The target is a DUF1857 domain-containing protein from Pseudohongiella.

Target sequence: MEFEHIIEVNDLSNPDMLALSREVLWQGLVYRASYPDHFNPALSCRLEPGTENRFVRCIDVGELQLRDEVTLVPMQEIHTLIDGRTQAMHAESVTSIDEPEPGRLFVRFRYRRDAIAVEGGLNANDYLKEAYRQQDLEAIKTIREMAANKQLSGNSGH

Starting minibinder sequence: MSSERRRREEEEERRRLRFVLEGLRILLKLRENSEDPADRELLEMLAAILRWIAAELEKRAERRRR

Computed backbone of the complex, before any changes:
Amino acid sequence: MEFEHIIEVNDLSNPDMLALSREVLWQGLVYRASYPDHFNPALSCRLEPGTENRFVRCIDVGELQLRDEVTLVPMQEIHTLIDGRTQAMHAESVTSIDEPEPGRLFVRFRYRRDAIAVEGGLNANDYLKEAYRQQDLEAIKTIREMAANKQLSGNSGH
Amino acid sequence: MSSERRRREEEEERRRLRFVLEGLRILLKLRENSEDPADRELLEMLAAILRWIAAELEKRAERRRR
């Protein structure tokens, strides 16, 4: 199944909202990609050594182990791949920053993964799409909190 | 923020919570019926995600009542 959604990070018409820089938003998204278990406590995650822009996340849930290949396009996109040809499931994602006007930031989340089999009229796929949406909403809130607490760097060096 | 906007946000959050809880129920039922060990582990992972989201939504609702 394939789906996407967009989250508005900065709304320039809202004076009560702290505006994040693209750099701070990027660092928050990279942090989430590097430490997904800090955003979802149901996971255990460790990183295998790689380059700054390409690495593997080894994710453990119960007895299930998944290898998730991460590719960074700096300041633009984060791509993830769990390759179903060699693993128990196939899952792809692309997280991208959209900036239609300077400082007006959105994050677009695109997903392509194996659908949950429909059995006996039980179809969980729409609920799964909503779960992805809610996790991404929580992640953006967490990134905004980290930025407000000065836990993210907008400096170059990546 | 107006009281009408705040009320709409509360209603939407309650609707999301009900939706997440129904998804959790369906996932657990599918897991219970599955004979494939790998499928059962995937369904449990997804259920754990929905449990966590439901708990977060409940925490927000509790804070709002105070």
């Amino acid at each position: 199944m394939e789906f996407e959604h967009i989250i508005e990070v900065n709304d320039l018409s809202n004076p009560d909202m702290l505006a994040l820089s693209r750099e701070v938003l990027w660092q928050g998204l990279v942090y989430r990609a590097s430490y997904p278990d800090h955003f979802n406590p149901a996971l255990s995650c460790r990183l295998e050594p790689g380059t700054e822009n390409r690495f593997v996340r080894c994710i453990d849930v119960g007895e299930l182990q998944l290898r998730d290949e991460v590719t960074l396009v700096p300041m633009q996109e984060i791509h993830t791949l769990i390759d179903g040809r060699t693993q128990a499931m196939h899952a792809e994602s692309v997280t991208s920053i959209d900036e239609p006007e300077p400082g007006r930031l959105f994050v677009r989340f695109r997903y392509r993964r194996d659908a949950i089999a429909v059995e006996g009229g039980l179809n969980a796929n729409d609920y799964l799409k909503e779960a992805y949406r809610q996790q991404d909403l929580e992640a953006i809130k967490t990134i905004r909190e980290m930025a407000a607490n000065k836990q993210l760097s907008g400096n170059s060096g990546h | 923020m107006s009281s009408e906007r705040r009320r709409r946000e509360e209603e939407e959050e309650r609707r999301r919570l009900r939706f997440v809880l129904e998804g959790l129920r369906i996932l657990l039922k599918l897991r219970e019926n599955s004979e494939d060990p790998a499928d059962r582990e995937l369904l449990e992972m997804l259920a754990a995600i929905l449990r966590w989201i439901a708990a977060e939504l409940e925490k927000r609702a509790e804070r709002r009542r105070r």

All structures and outcomes here are computed predictions, untested by experiment.

The starting design is the first template, the best design so far against which a mutant is judged. Its M45, on helix 2, rests against the target's V61. Would M45E be expected to hurt how this binder sticks to the target?

Prediction: Yes, it is predicted to hurt. The mutant cannot be placed reliably, so its contacts are unknown. A charged carboxylate probably fits poorly beside the nonpolar valine.

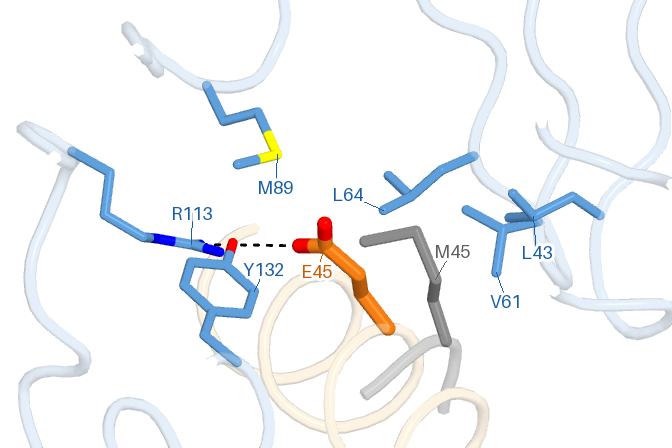
M45E near the target's V61, L64 and M89, with the old side chain gray, the new one orange and target residues blue. In every panel, a dashed line is a polar contact in that particular model; the text follows the consensus of the predictions, so the two can differ.

The binder's K29, on helix 1, lies against the target's loop residue L122. Would the K29W mutant be expected to bind better or worse than the template?

Prediction: Worse. Tryptophan reaches only the same leucine, while the binder's L42 loses the target's L64. The ring seems to add bulk without finding another partner.

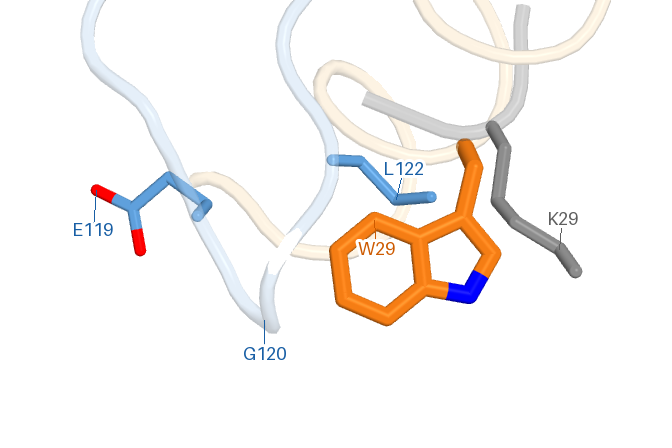
K29W beside the target's E119, G120 and L122.

On helix 1, the binder's E22 leans on the target's Y127. Should E22L be considered a downgrade from the template?

Prediction: Yes, a large downgrade. No dependable pose emerges, leaving the cause uncertain. Leucine can pack against aromatic rings, but this position may need a polar or charged tip.

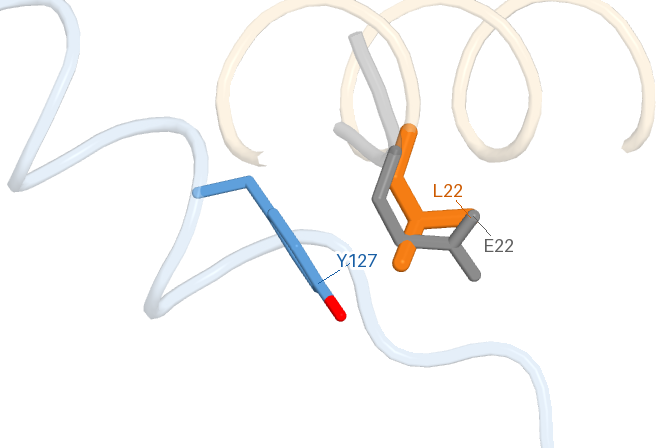
E22L beside the target's Y127.

The binder's F19 touches the target's D126, Y127 and E130; its I26 meets the target's L122, A124 and Y127; and its L42 meets the target's L64 and M89. Does F19M/I26V/L42W strengthen predicted binding?

Prediction: No, modelled binding gets weaker. Methionine loses the target's D126, valine keeps isoleucine's partners, and tryptophan adds the target's R113. The reduced side chains on helix 1 may pack less fully, but no single swap can be blamed.

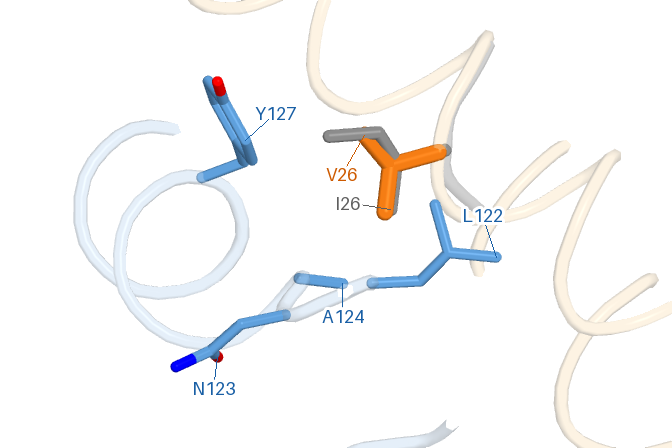
I26V among the target's L122, N123, A124 and Y127.

The binder's N33, on helix 1, only grazes the target's L122. Should we expect N33E to bind worse than the template?

Prediction: Yes, worse. Glutamate finds no lasting partner. Elsewhere, gains such as a salt bridge from the binder's E13 to the target's K141 accompany lost packing on the target's L64, A124 and D126. The cost may therefore be indirect.

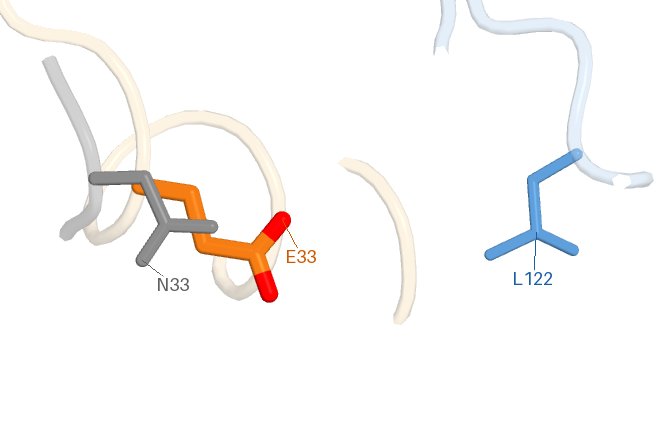
N33E near the target's L122.

The binder's I26, on helix 1, nestles among the target's L122, A124 and Y127, where a loop meets a helix. How should I26Q rank against the template in predicted binding?

Prediction: Below it. Of those partners, glutamine keeps only the tyrosine. Its polar amide is probably a poor match for this largely nonpolar patch.

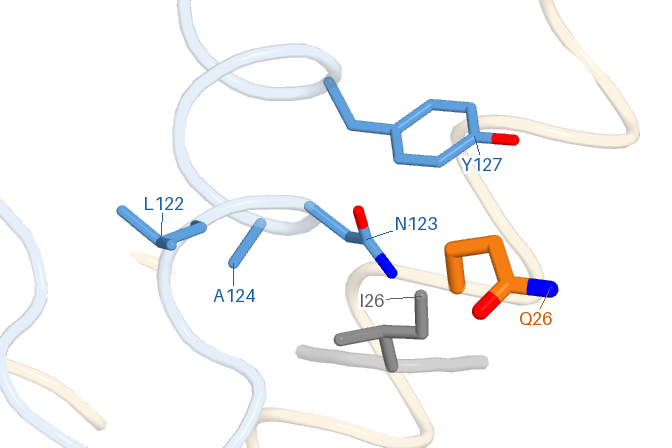
I26Q among the target's L122, N123, A124 and Y127.

The binder's L43, on helix 2, just brushes the target's I116. Would L43A be expected to hurt binding?

Prediction: No, likely no real effect, and the swap is not kept. Alanine makes no consistent contact and the binder shifts. Its R16 gains a hydrogen bond to the target's Q134 and a salt bridge to the target's E138, perhaps offsetting packing lost along helix 1.

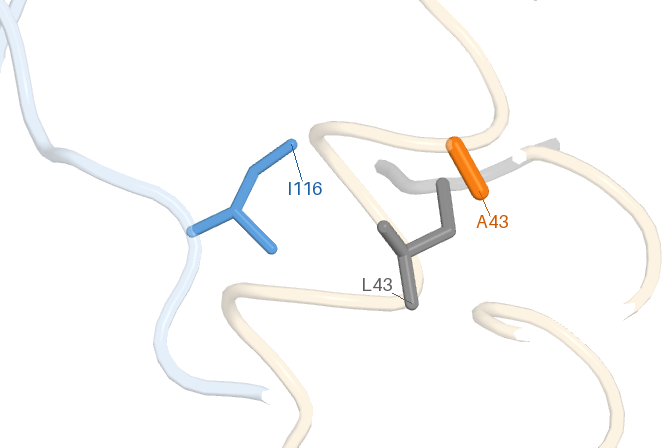
The binder's L43A swap near the target's I116.

Leucine is an isomer of the binder's I26, which contacts the target's L122, A124 and Y127. Would I26L be expected to bind better or worse than the template?

Prediction: Worse. There is no trustworthy pose to inspect. Since size and hydrophobicity hardly change, the position of isoleucine's branch, close to the backbone, may matter.

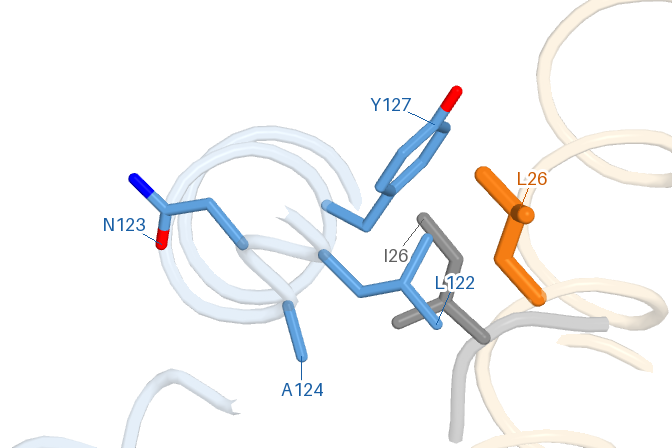
I26L with the target's L122, N123, A124 and Y127.

M45G removes the binder side chain that rests on V61, in a strand of the target. Should this mutant be considered a downgrade?

Prediction: No, an upgrade, and it becomes the template. Glycine scarcely reaches the target's V61, but the binder's I49 now does, while its L42 loses packing with the target's L64. Glycine usually destabilizes helices, so relief of crowding may outweigh that cost here.

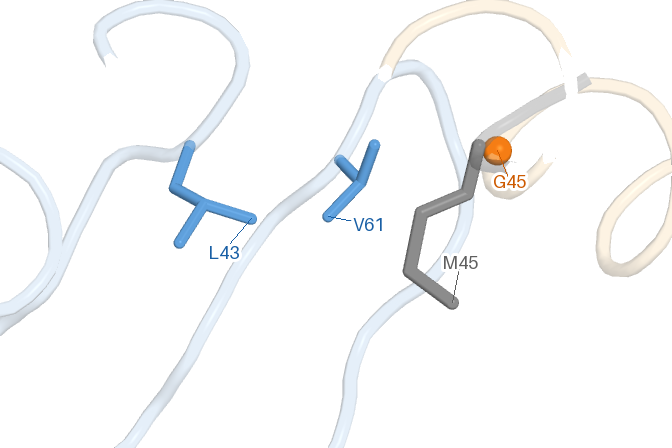
M45G beside the target's L43 and V61.

With G45 in place, the binder's I26 still sits against the target's L122, A124 and Y127. Does I26E strengthen predicted binding?

Prediction: No, computed binding gets far weaker. Glutamate retains only the tyrosine, the pose moves, and the binder's K29 and L30 both leave the target's L122. The cost of burying a charge probably disrupts this patch.

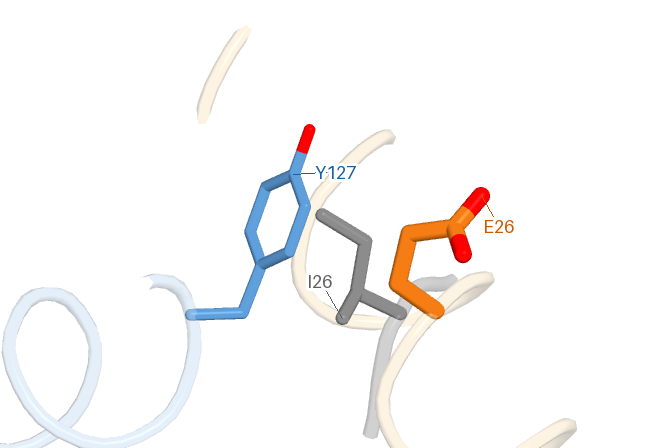
I26E beside the target's Y127, with the old binder overlaid on the new pose.

The binder's L30, on helix 1, presses against the target's L122. Should we expect L30K to bind worse than the template?

Prediction: Yes, worse. Lysine keeps that contact, adds the target's I116 and hydrogen-bonds to the backbone of the target's A117, while the binder's I49 loses the target's V61. The new bond may not repay the cost of taking a charged group partly out of water.

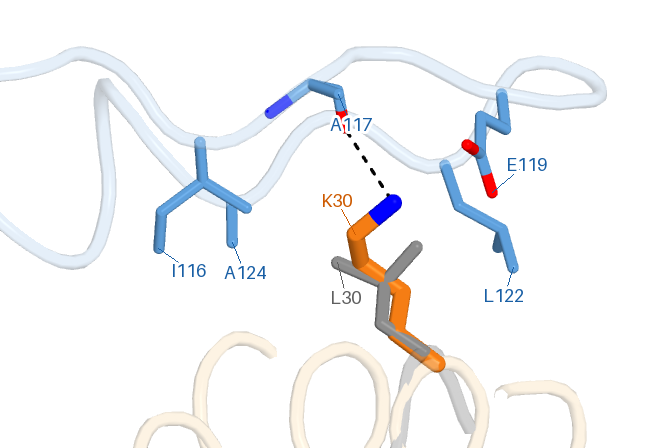
L30K among the target's I116, A117, E119 and L122.

On helix 2, the binder's L42 now skims the target's L64 and M89, its A48 skims the target's A42 and V61, and its W52 covers the target's F39, N40 and P41. How should L42I/A48I/W52F rank against the template in predicted binding?

Prediction: Above it, and all three swaps are carried forward. The binder's I42 meets the target's A88, its I48 replaces I49 against the target's V61, and its F52 keeps the target's N40 and P41. Filling space beside the valine plausibly helps, though the swaps' contributions cannot be separated.

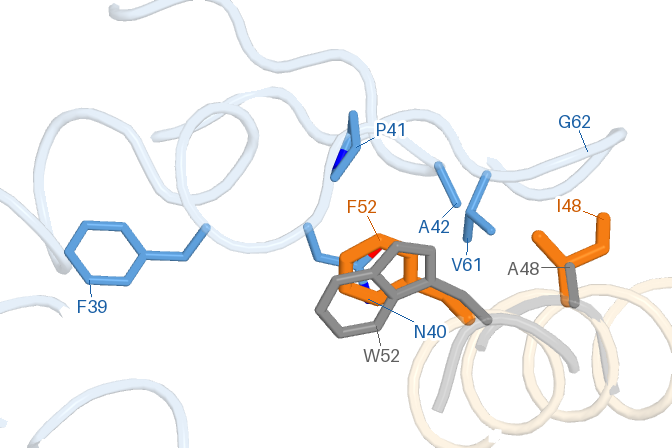
W52F and A48I near the target's F39, N40, P41, A42 and V61.

The binder's E22 touches the target's Y127, its L30 touches the target's E119 and L122, and its R60 forms salt bridges with the target's E138 and E145. Would E22I/L30F/R60D be expected to hurt binding?

Prediction: Yes, it is predicted to hurt. Isoleucine and phenylalanine keep the old partners, and the ring adds the target's I116. Aspartate, however, gives up the salt bridges and puts negative charge near the target's E138. Repulsion is a plausible cause, but the other swaps may contribute.

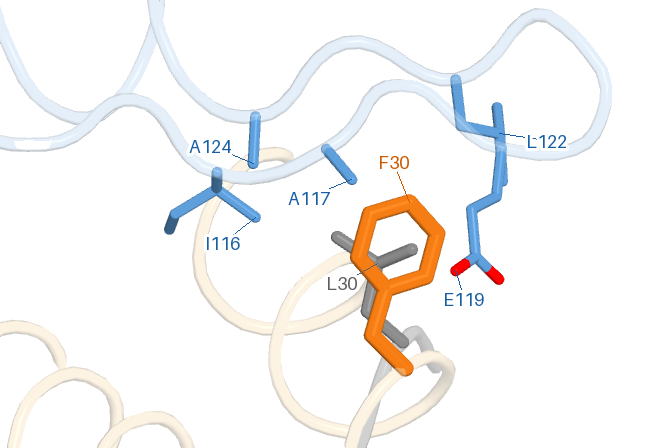
L30F among the target's I116, E119 and L122.

The binder's F19, on helix 1, lies across D126, Y127 and E130 on a target helix. Would F19Y be expected to bind better or worse than the template?

Prediction: Neither; about the same, so phenylalanine stays. Tyrosine loses the target's D126 but holds the other partners, suggesting that the ring does the packing and the hydroxyl adds little.

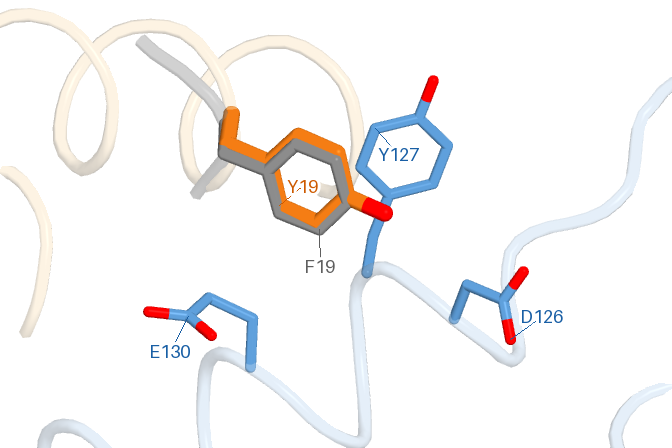
F19Y against the target's D126, Y127 and E130.

The binder's I49, on helix 2, now contacts the target's L43. Should I49L be considered a downgrade?

Prediction: No, essentially a lateral move, and the template is unchanged. Leucine meets the target's V61 instead, apparently trading one nonpolar contact for a comparable one.

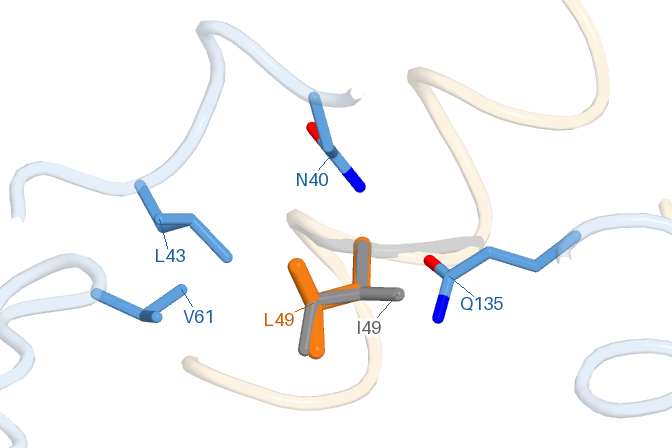
I49L near the target's N40, L43, V61 and Q135.

The binder's G45 makes only glancing contact with the target's V61. Does G45L strengthen predicted binding?

Prediction: No, modelled binding gets much weaker. Leucine reaches the target's V61 and L64, but the binder's E41, I42 and I49 lose their packing on the target's E63, A88 and L43, respectively. The added bulk probably props helix 2 away from the surface.

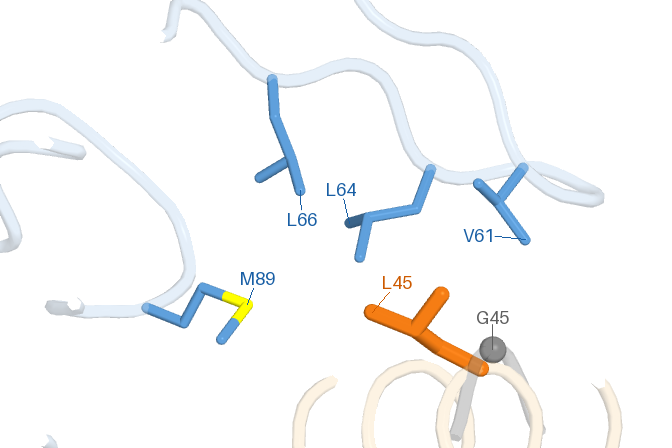
G45L among the target's V61, L64, L66 and M89.

The binder's E41, on helix 2, touches the target's loop residue E63, bringing negative charges together. Should we expect E41Y to bind worse than the template?

Prediction: No, about the same, and the swap is not adopted. Tyrosine keeps the contact without the charge, while the binder's R60 loses its salt bridge to the target's E145. Either the repulsion is mild or losses elsewhere may cancel the relief.

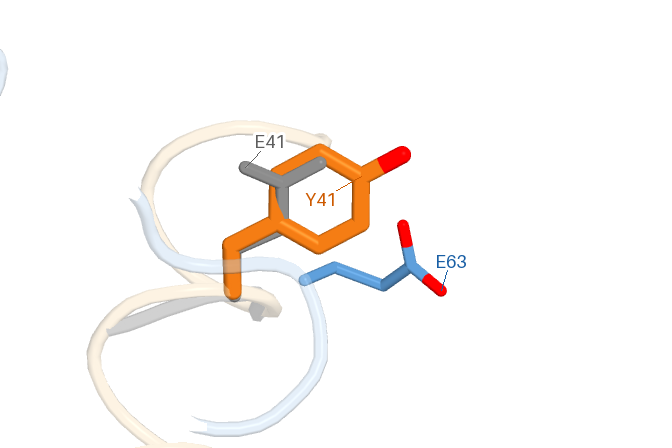
E41Y beside the target's E63.

I49F puts an aromatic ring where the binder's isoleucine touches the target's L43. How should this mutant rank against the template in predicted binding?

Prediction: Above it, making it the new template. Phenylalanine lies against L128, A131, Y132 and Q135 on the target's helix. The binder's R60 gains a hydrogen bond to the target's Q134 while losing its salt bridge to the target's E145. The ring likely fills space that neither isoleucine nor leucine can.

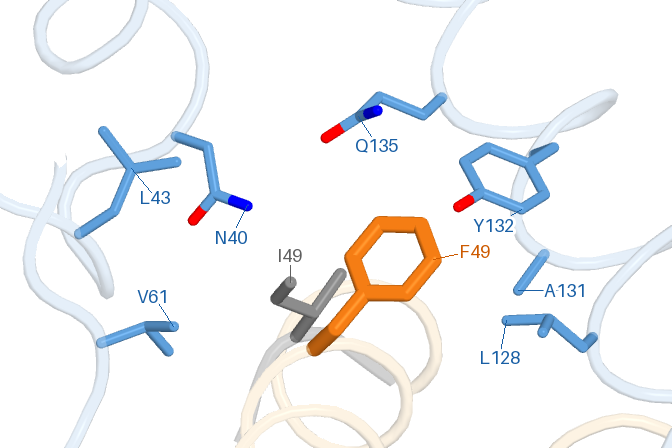
I49F among the target's L128, A131, Y132 and Q135.

The best design overall carries L42I/M45G/A48I/I49F/W52F. It is predicted to bind far better than the start, with a confidently modelled interface.

Final sequence: MSSERRRREEEEERRRLRFVLEGLRILLKLRENSEDPADREILEGLAIFLRFIAAELEKRAERRRR

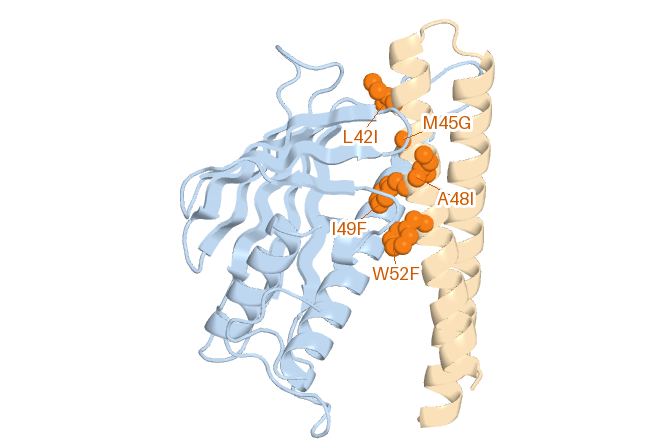
The final complex, with the target pale blue, the binder pale orange and the side chains that differ from the start as orange spheres.

For this target, the predictions favor a closely fitted, mostly nonpolar face spread over two binder helices. On helix 1, they favor isoleucine at 26 against the target's L122, A124 and Y127, an aromatic ring at 19 and glutamate at 22 beside the target's Y127, and lysine at 29 and leucine at 30 against the target's L122.

On helix 2, they favor glycine at 45, opposite the target's V61, and phenylalanine at 49, against the target's helix from L128 to Q135. The binder's I42, I48 and F52 are favored as a set. Its L46, L50 and I53 also carry the interface, though no mutant tests them, and its R60 complements the target's E138. Binder positions 41 and 43 tolerate the swaps tried.

The predictions argue against polar side chains or even leucine at binder position 26, bulk or negative charge at 45, leucine at 22, tryptophan at 29, lysine at 30, glutamate at 33 and, less certainly, an acid at 60. Extra contacts at one position do not ensure better predicted binding, especially when neighbouring residues lose their own.